# Mutating a nanobody against a DUF59 domain-containing protein

The target was a DUF59 domain-containing protein from Pseudomonadota.

Target sequence: MAVKITIADDDVALDTGGIAVDAPLREKAIHALRNVYDPELPINIYDLGLIYGLEIDEAAAKAHITMTLTAPNCPVAEELPRQAQAAVAAATGFATTLKLTFDPPWNKNDLTLDVKLALGLL

Starting nanobody, numbered sequentially along the chain: QVQLQESGGGLVQAGSSLRLACAATGSISSISVMGWYRQAPGKQRGMVAIIRSGGSTDYADSVKGRFTISRDNAKNTVYLQMNSLKPEDTATYYCHAQTSSRSGYEWNGYAYWGQGTQVTVSS

Predicted structure:
Amino acid sequence: MAVKITIADDDVALDTGGIAVDAPLREKAIHALRNVYDPELPINIYDLGLIYGLEIDEAAAKAHITMTLTAPNCPVAEELPRQAQAAVAAATGFATTLKLTFDPPWNKNDLTLDVKLALGLL
Amino acid sequence: QVQLQESGGGLVQAGSSLRLACAATGSISSISVMGWYRQAPGKQRGMVAIIRSGGSTDYADSVKGRFTISRDNAKNTVYLQMNSLKPEDTATYYCHAQTSSRSGYEWNGYAYWGQGTQVTVSS
């Protein structure tokens, strides 16, 4: 579900899903990843801590994502990485590669307090 | 390995319509996304509309309801129908294609761009 955000400031144009056209490419990529959701949890994959790395090389016009999943045997292990790759590729217009890793394994205890509260984990 | 040829740009008055076309040739079997990006002077290139191989589409908020992307699969050509054009739509419009392939735990993609076509909307 995409949430449209209208900013009242006259100096900001919102034509990329609630983020300014002029925003740095890293911010556009993170915004795009925040629109990708784990099918089991009500939190996007970026705030859920699934993105271990996001590298954007503007000179080479390339992006690279390192990510994990909440479990290695998840039935969506093929689709969620594909969605993350596609989101960053669309947000940047760059050739985008992605590596899925389970080292380190995802740990719900490393989540921020705000995310733990949203998931009912205390 | 993918070549993109745009056509259809021009100078029009506000409220007018234009239709852009982009034909893809070359190693087209792995194209997963095609679409249009635009860049106005002094601004970053931004997504306008994309269409995926399965037919799903995404649009920038500023063009929703006015622009429609469509695809002719037989010709590997995408079209951008631009209605109710505004001066803010003035930009160079670039056709874009992305490839996607998977090898084990790695997903790879390449990006391809047309030369761009100018759309100018006068008030």

Every structure here was computed rather than measured, and every verdict on binding is a prediction from scoring a modeled interface.

## S101T

The first candidate, S101T, came out ahead of the starting nanobody in the prediction and became the reference. Neither serine nor threonine at this CDR3 position kept a steady contact with the target, and binder G109 lost its backbone hydrogen bond with target T96. The contacts did not explain the gain.

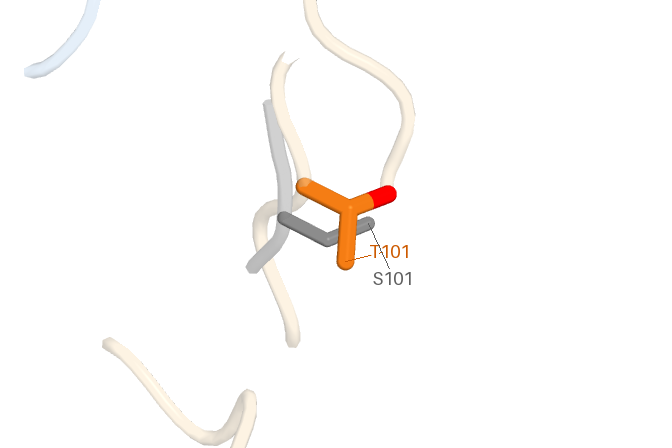
S101T, with the old side chain gray and the new one orange; target residues, blue in close-ups, were too distant to draw. In every panel, a dashed line is a polar contact in that particular model; only those that persist from model to model count as bonds in the text.

## E106V and G109E

Together, E106V and G109E were predicted to weaken binding greatly and were discarded. In the reference, binder E106 grazed target L98, while binder G109 lay lightly against target Q85 and the strand from A95 to T97. The candidate could not be placed reliably on the target, and either mutation could have been responsible.

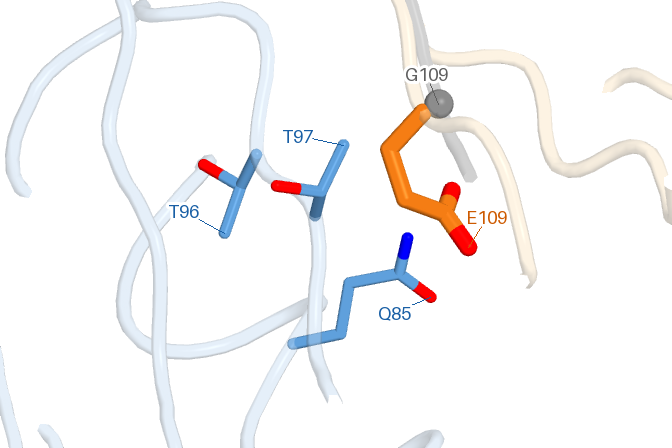
G109E laid onto the reference pose, with target Q85, T96 and T97.

## S29F, S56G and N108D

The candidate combining S29F, S56G and N108D was superior by the score and became the reference. Binder positions 29 in CDR1 and 56 in CDR2 had no lasting target contact before or after. Binder D108 added a negative charge but kept the hydrogen bond from its backbone to target Q85. These contacts offered no explanation, and no single mutation could be credited.

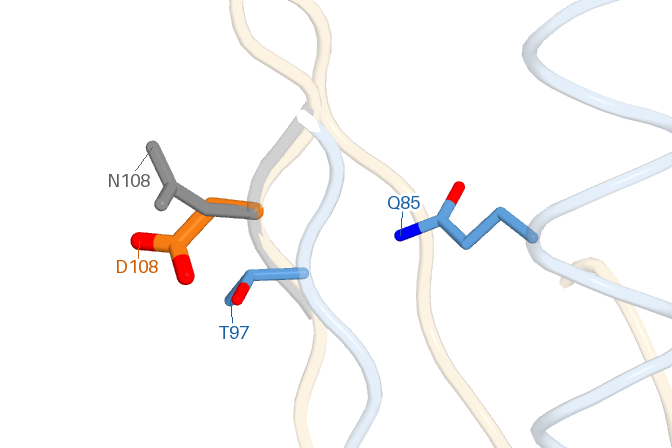
N108D with target Q85 and T97.

## E106M

E106M was predicted to be severely damaging and was dropped. The binder's glutamate had only brushed target L98, yet with methionine no dependable binding pose emerged. Both hydrophobic replacements tried here had accompanied large losses, suggesting that a charged or polar residue helped CDR3 adopt its binding shape.

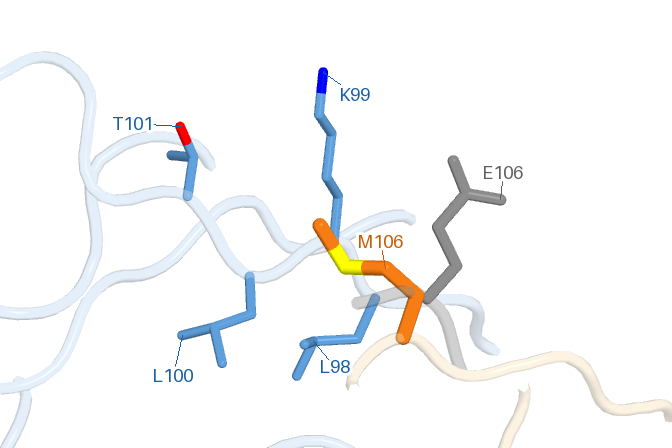
E106M laid onto the reference pose, with target L98, K99, L100 and T101.

## D108G

With D108G, the nanobody was expected to be a much weaker binder, so aspartate stayed. The backbone hydrogen bond to target Q85 gave way to faint contacts with target Q85, T96 and T97, and binder H96 no longer rested against target G93. Glycine has the backbone atoms needed for that bond, so its flexibility may have let the loop slip out of position.

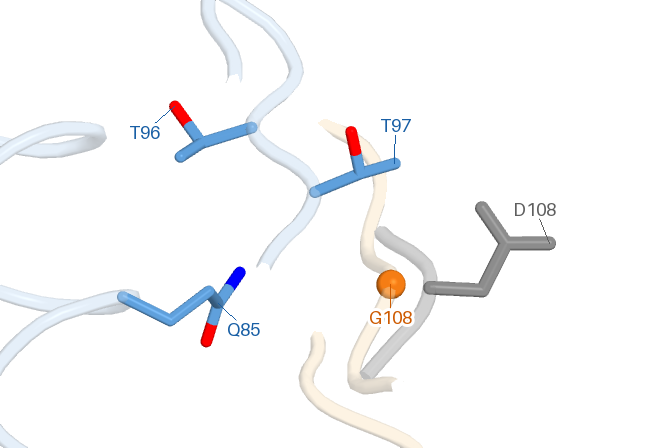
D108G with target Q85, T96 and T97.

## G109D

G109D came out far behind in the prediction and was rejected. The binder's glycine had sat between target Q85, on a helix, and the target strand from A95 to T97; with aspartate, the pose was uncertain. Taken with the earlier glutamate candidate, this suggested that the gap had little room for a side chain.

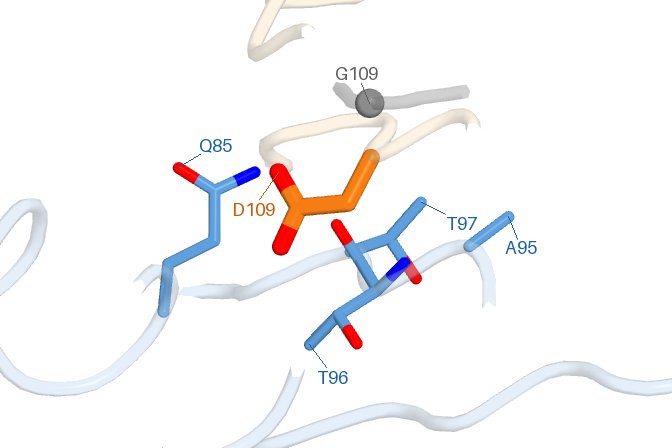
G109D laid onto the reference pose, with target Q85, A95, T96 and T97.

## R52F and H96N

The pair R52F and H96N was predicted to strengthen binding and was carried forward. In CDR2, R52 had made no steady contact, whereas F52 nestled against target L14, A86 and A90. This nonpolar patch, formed by a loop and a helix, plausibly suited an aromatic ring better than a charged arginine.

In CDR3, N96 touched target G93 less than histidine had. Binder Q98 traded a hydrogen bond to the backbone of target F94 for bonds to the backbones of target A89 and G93, and binder V33 lost contact with target A86. The new hydrophobic packing was a possible cause of the gain, but neither mutation was tested alone.

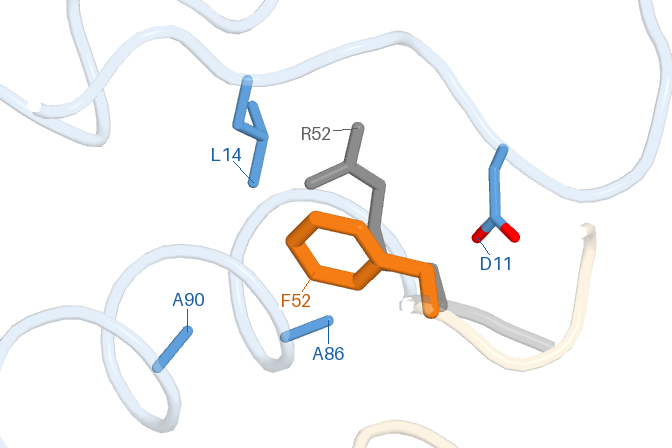
R52F with target D11, L14, A86 and A90.

## G54R and Y110F

G54R with Y110F was about level with the reference by the score and was not adopted. Binder G54 had skimmed target D10, while R54 formed a salt bridge with target E79. Binder position 110 met target A95 only marginally with either ring. The salt bridge brought no evident net benefit, perhaps because pairing charges costs them favorable interactions with water.

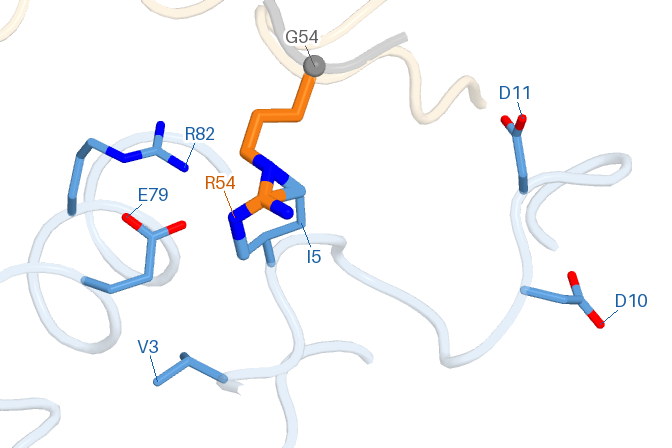
G54R with target V3, I5, D10, D11, E79 and R82.

## D108E

D108E was predicted to be tolerated, without a gain, and the reference stood. Glutamate preserved the hydrogen bond from the binder's backbone to target Q85. Asparagine, aspartate and glutamate had all supported this bond where glycine had not, so having a side chain appeared to matter more than its length.

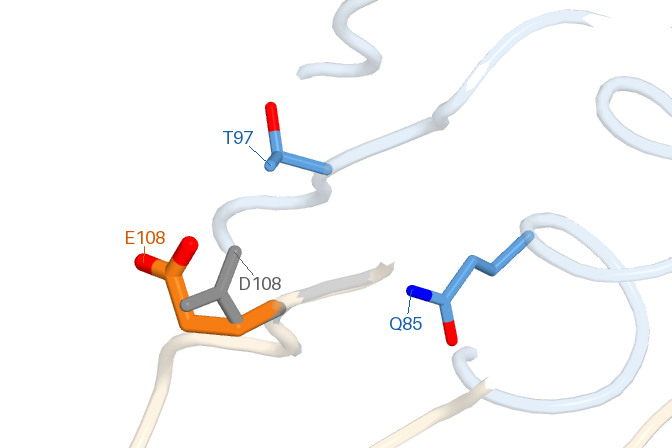
D108E with target Q85 and T97.

## Y110W

The Y110W candidate came out about even in the prediction, and tyrosine was retained. Like tyrosine, tryptophan made only glancing contact with target A95. The larger ring apparently found no further surface to cover.

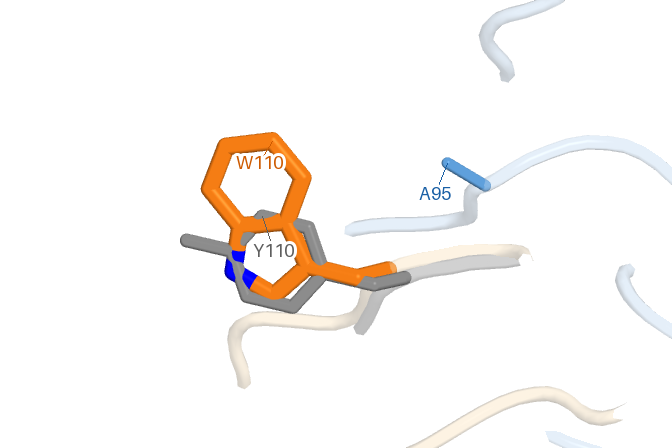
Y110W with target A95.

## S100N

S100N was inferior by the score and was set aside. Asparagine kept serine's hydrogen bond to target Q85 and also pressed against that residue. Binder Q98 gained packing against target G93, and binder G109 regained its backbone bond with target T96, but binder D108 lost its bond to target Q85. The larger side chain may have disturbed the fit around that glutamine by more than the added contacts could repay.

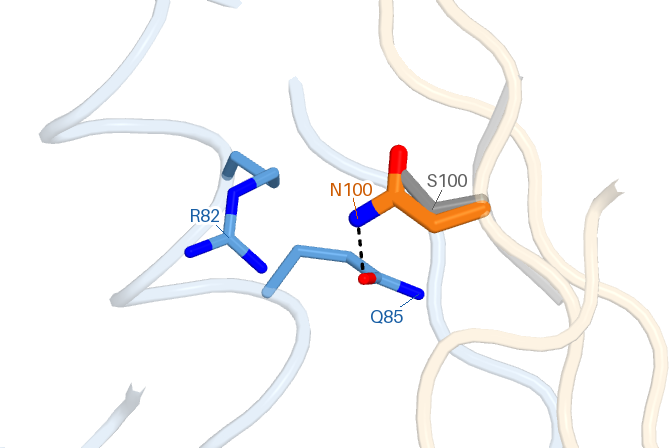
S100N with target R82 and Q85.

## G54Y, T99S and W107G

Combining G54Y, T99S and W107G was predicted to weaken binding sharply, and none was kept. Binder W107 had lain against target E78, P81 and R82 on the helix and L98 and L100 on the strand, with a backbone hydrogen bond to target L98. Glycine retained none of this, and binder position 99 lost its slight contact with target Q85.

The nanobody took a different pose, in which its Y54 leaned on target E55 and H64 and hydrogen-bonded to target D57. Loss of the tryptophan anchor was a likely cause, although it was not isolated.

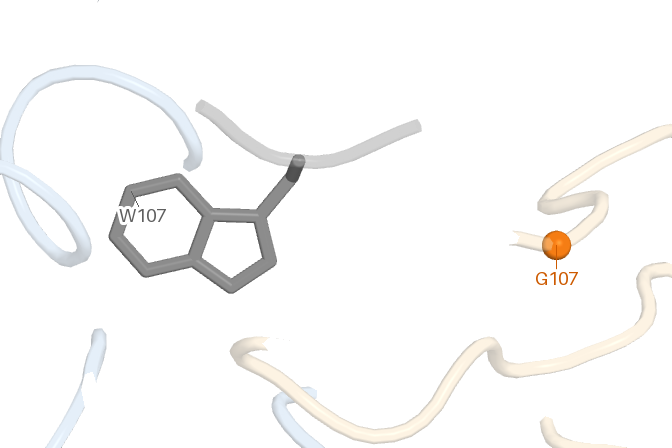
W107G, with the reference binder laid onto the candidate's pose and no target residue near enough to draw.

## D58E

D58E was predicted to leave binding about the same and was not taken up. Binder D58 had fitted against target L14 and D15 and hydrogen-bonded to the side chain and backbone of target T16. Glutamate lost these contacts while remaining near the like charge of target D15, and binder Q98 lost its bond to target G93. The contacts did not explain why this cost so little.

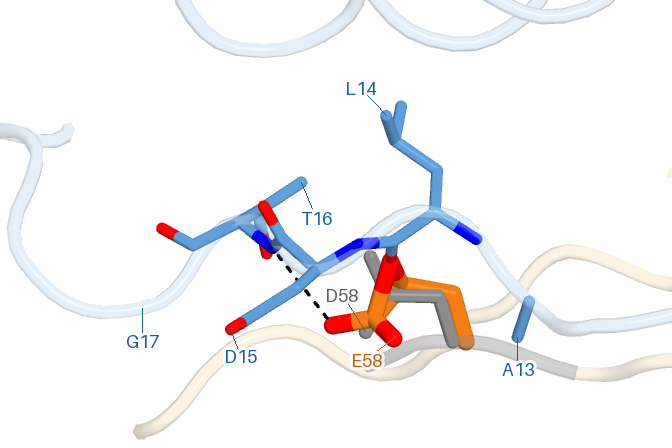
D58E with target A13, L14, D15, T16 and G17.

## F52S, S100Y and G109Q

The candidate bearing F52S, S100Y and G109Q was far inferior by the score and was discarded. It had no trustworthy pose. Serine removed the ring that had covered target L14, A86 and A90, while tyrosine and glutamine added bulk where small binder residues had adjoined target Q85. Lost packing, crowding or both could have contributed.

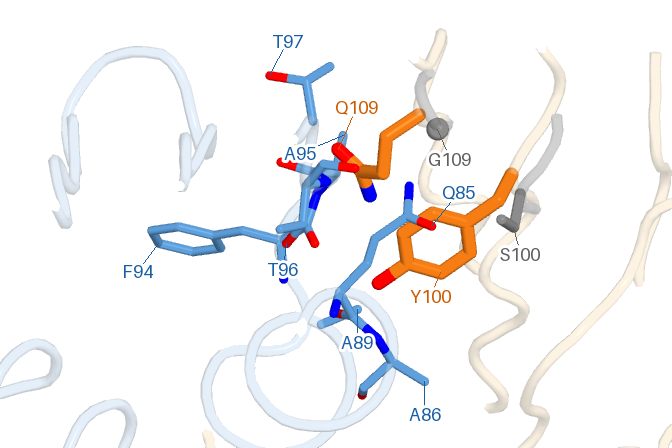
S100Y and G109Q laid onto the reference pose, with target Q85, A86, A89 and F94 to T97.

## G54D and D108N

G54D with D108N fell far behind in the prediction, leaving the reference unchanged. No reliable complex was modeled. Binder N108 had supported the backbone bond to target Q85 in earlier designs, so suspicion fell on binder D54, which might have been repelled by target D10. Arginine's tolerance at that position fitted this reading without proving it.

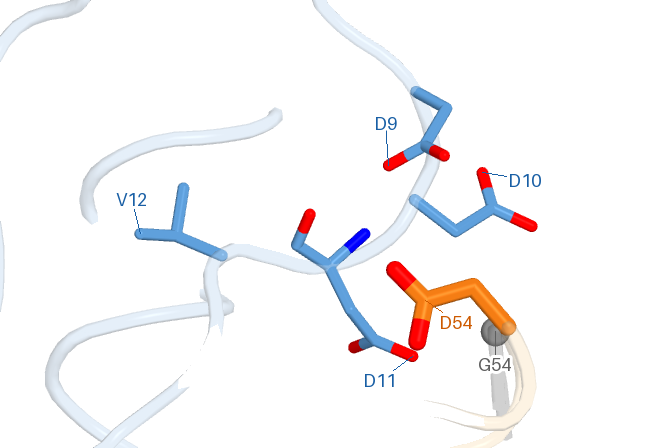
G54D laid onto the reference pose, with target D9, D10, D11 and V12.

## S53K and G109K

S53K and G109K were jointly predicted to be highly damaging and were rejected. Binder S53 had lightly touched target R82, and binder G109 had bordered target Q85 and the strand; the candidate's placement was unresolved. Lysine might have repelled target R82. However, every candidate replacing binder G109 had fared badly, whether the new residue was acidic, neutral or basic, which pointed toward a shortage of space.

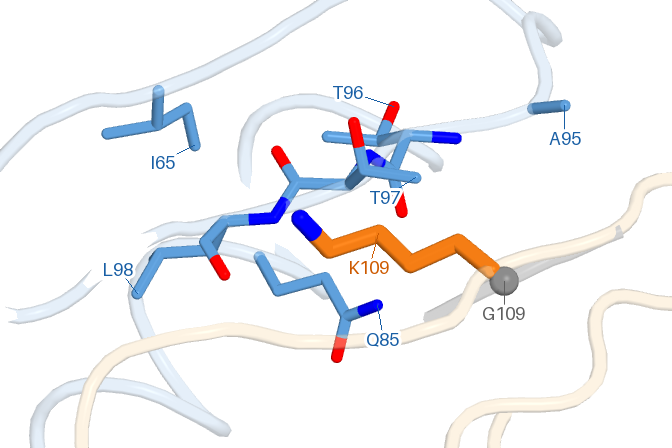
G109K laid onto the reference pose, with target I65, Q85 and A95 to L98.

## D58E, Y59K and Y105S

With D58E, Y59K and Y105S, the nanobody was expected to bind about as well as the reference, which was retained. This time binder E58 kept contact with target L14 and a hydrogen bond to target T16, although binder Q98 again lost its bond to target G93. Binder position 59 only grazed target T16 with either residue. Binder S105 preserved tyrosine's packing and backbone hydrogen bond with target L100, suggesting that the ring was dispensable.

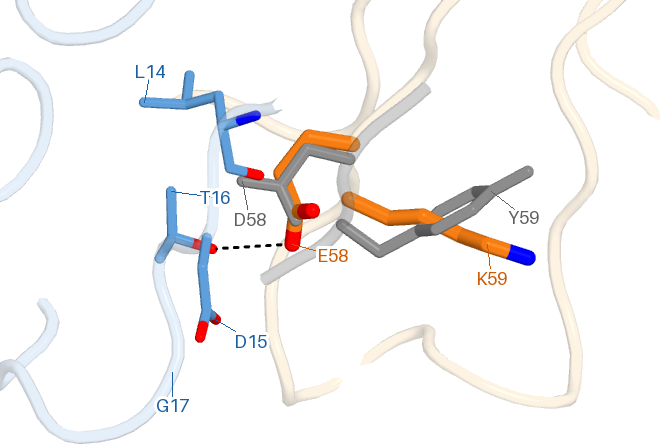
D58E and Y59K with target L14, D15, T16 and G17.

## Y110D

Y110D was predicted to be neutral and was not carried forward. Contact with target A95 remained slight, while binder Q98 gained packing against target G93. Since aromatic and acidic residues fared alike, the side chain at binder position 110 probably contributed little.

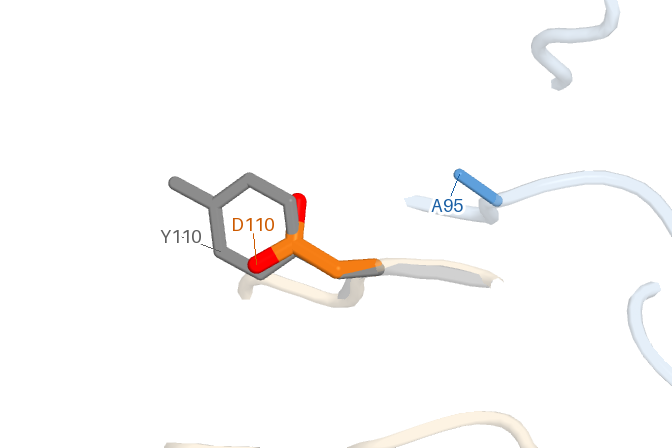
Y110D with target A95.

## The final design

The best design came from the R52F and H96N candidate and also carried S29F, S56G, S101T and N108D. It was expected to be a much stronger binder than the starting nanobody, and its interface was modeled with confidence.

Final sequence: QVQLQESGGGLVQAGSSLRLACAATGSIFSISVMGWYRQAPGKQRGMVAIIFSGGGTDYADSVKGRFTISRDNAKNTVYLQMNSLKPEDTATYYCNAQTSTRSGYEWDGYAYWGQGTQVTVSS

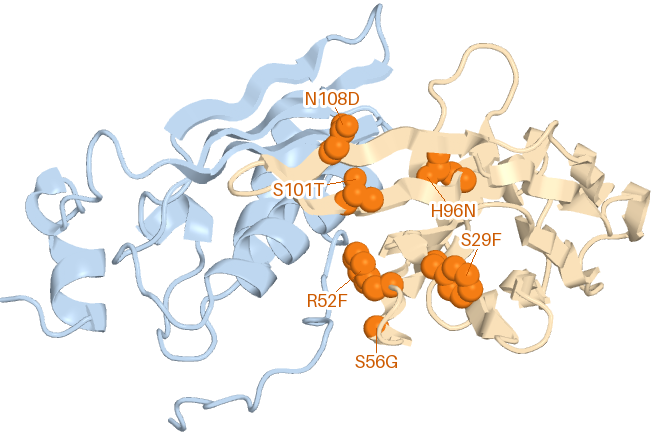
The final complex, with the target pale blue, the binder pale orange and side chains that differ from the start as orange spheres.

## What the target wants from a binder

The predictions favored a CDR3 that spanned the target's helix and strand. A large aromatic residue, binder W107, contacted both, while the backbones of binder positions 105 and 107 paired with target L100 and L98. Around target Q85, the preferred binder residues were a small polar serine at 100, aspartate or glutamate at 108, and glycine at 109. Glutamate was favored at binder position 106 despite its slight contact.

In CDR2, the favored design placed hydrophobic F52 on target L14, A86 and A90, a change made together with H96N in CDR3. Its interface also included untested contacts: salt bridges from binder R102 and K64 to target E78 and D15, respectively, and hydrogen bonds from binder Y37 and Q98 to the target backbone. Binder positions 58, 59, 105 and 110 tolerated the replacements tried.

The predictions argued against a side chain at binder position 109, glycine at 108, a hydrophobic residue at 106 and extra bulk at 100. With less certainty, because other mutations came along, they also disfavored removing the binder's rings at 52 and 107 or placing an acid at 54, near target D10.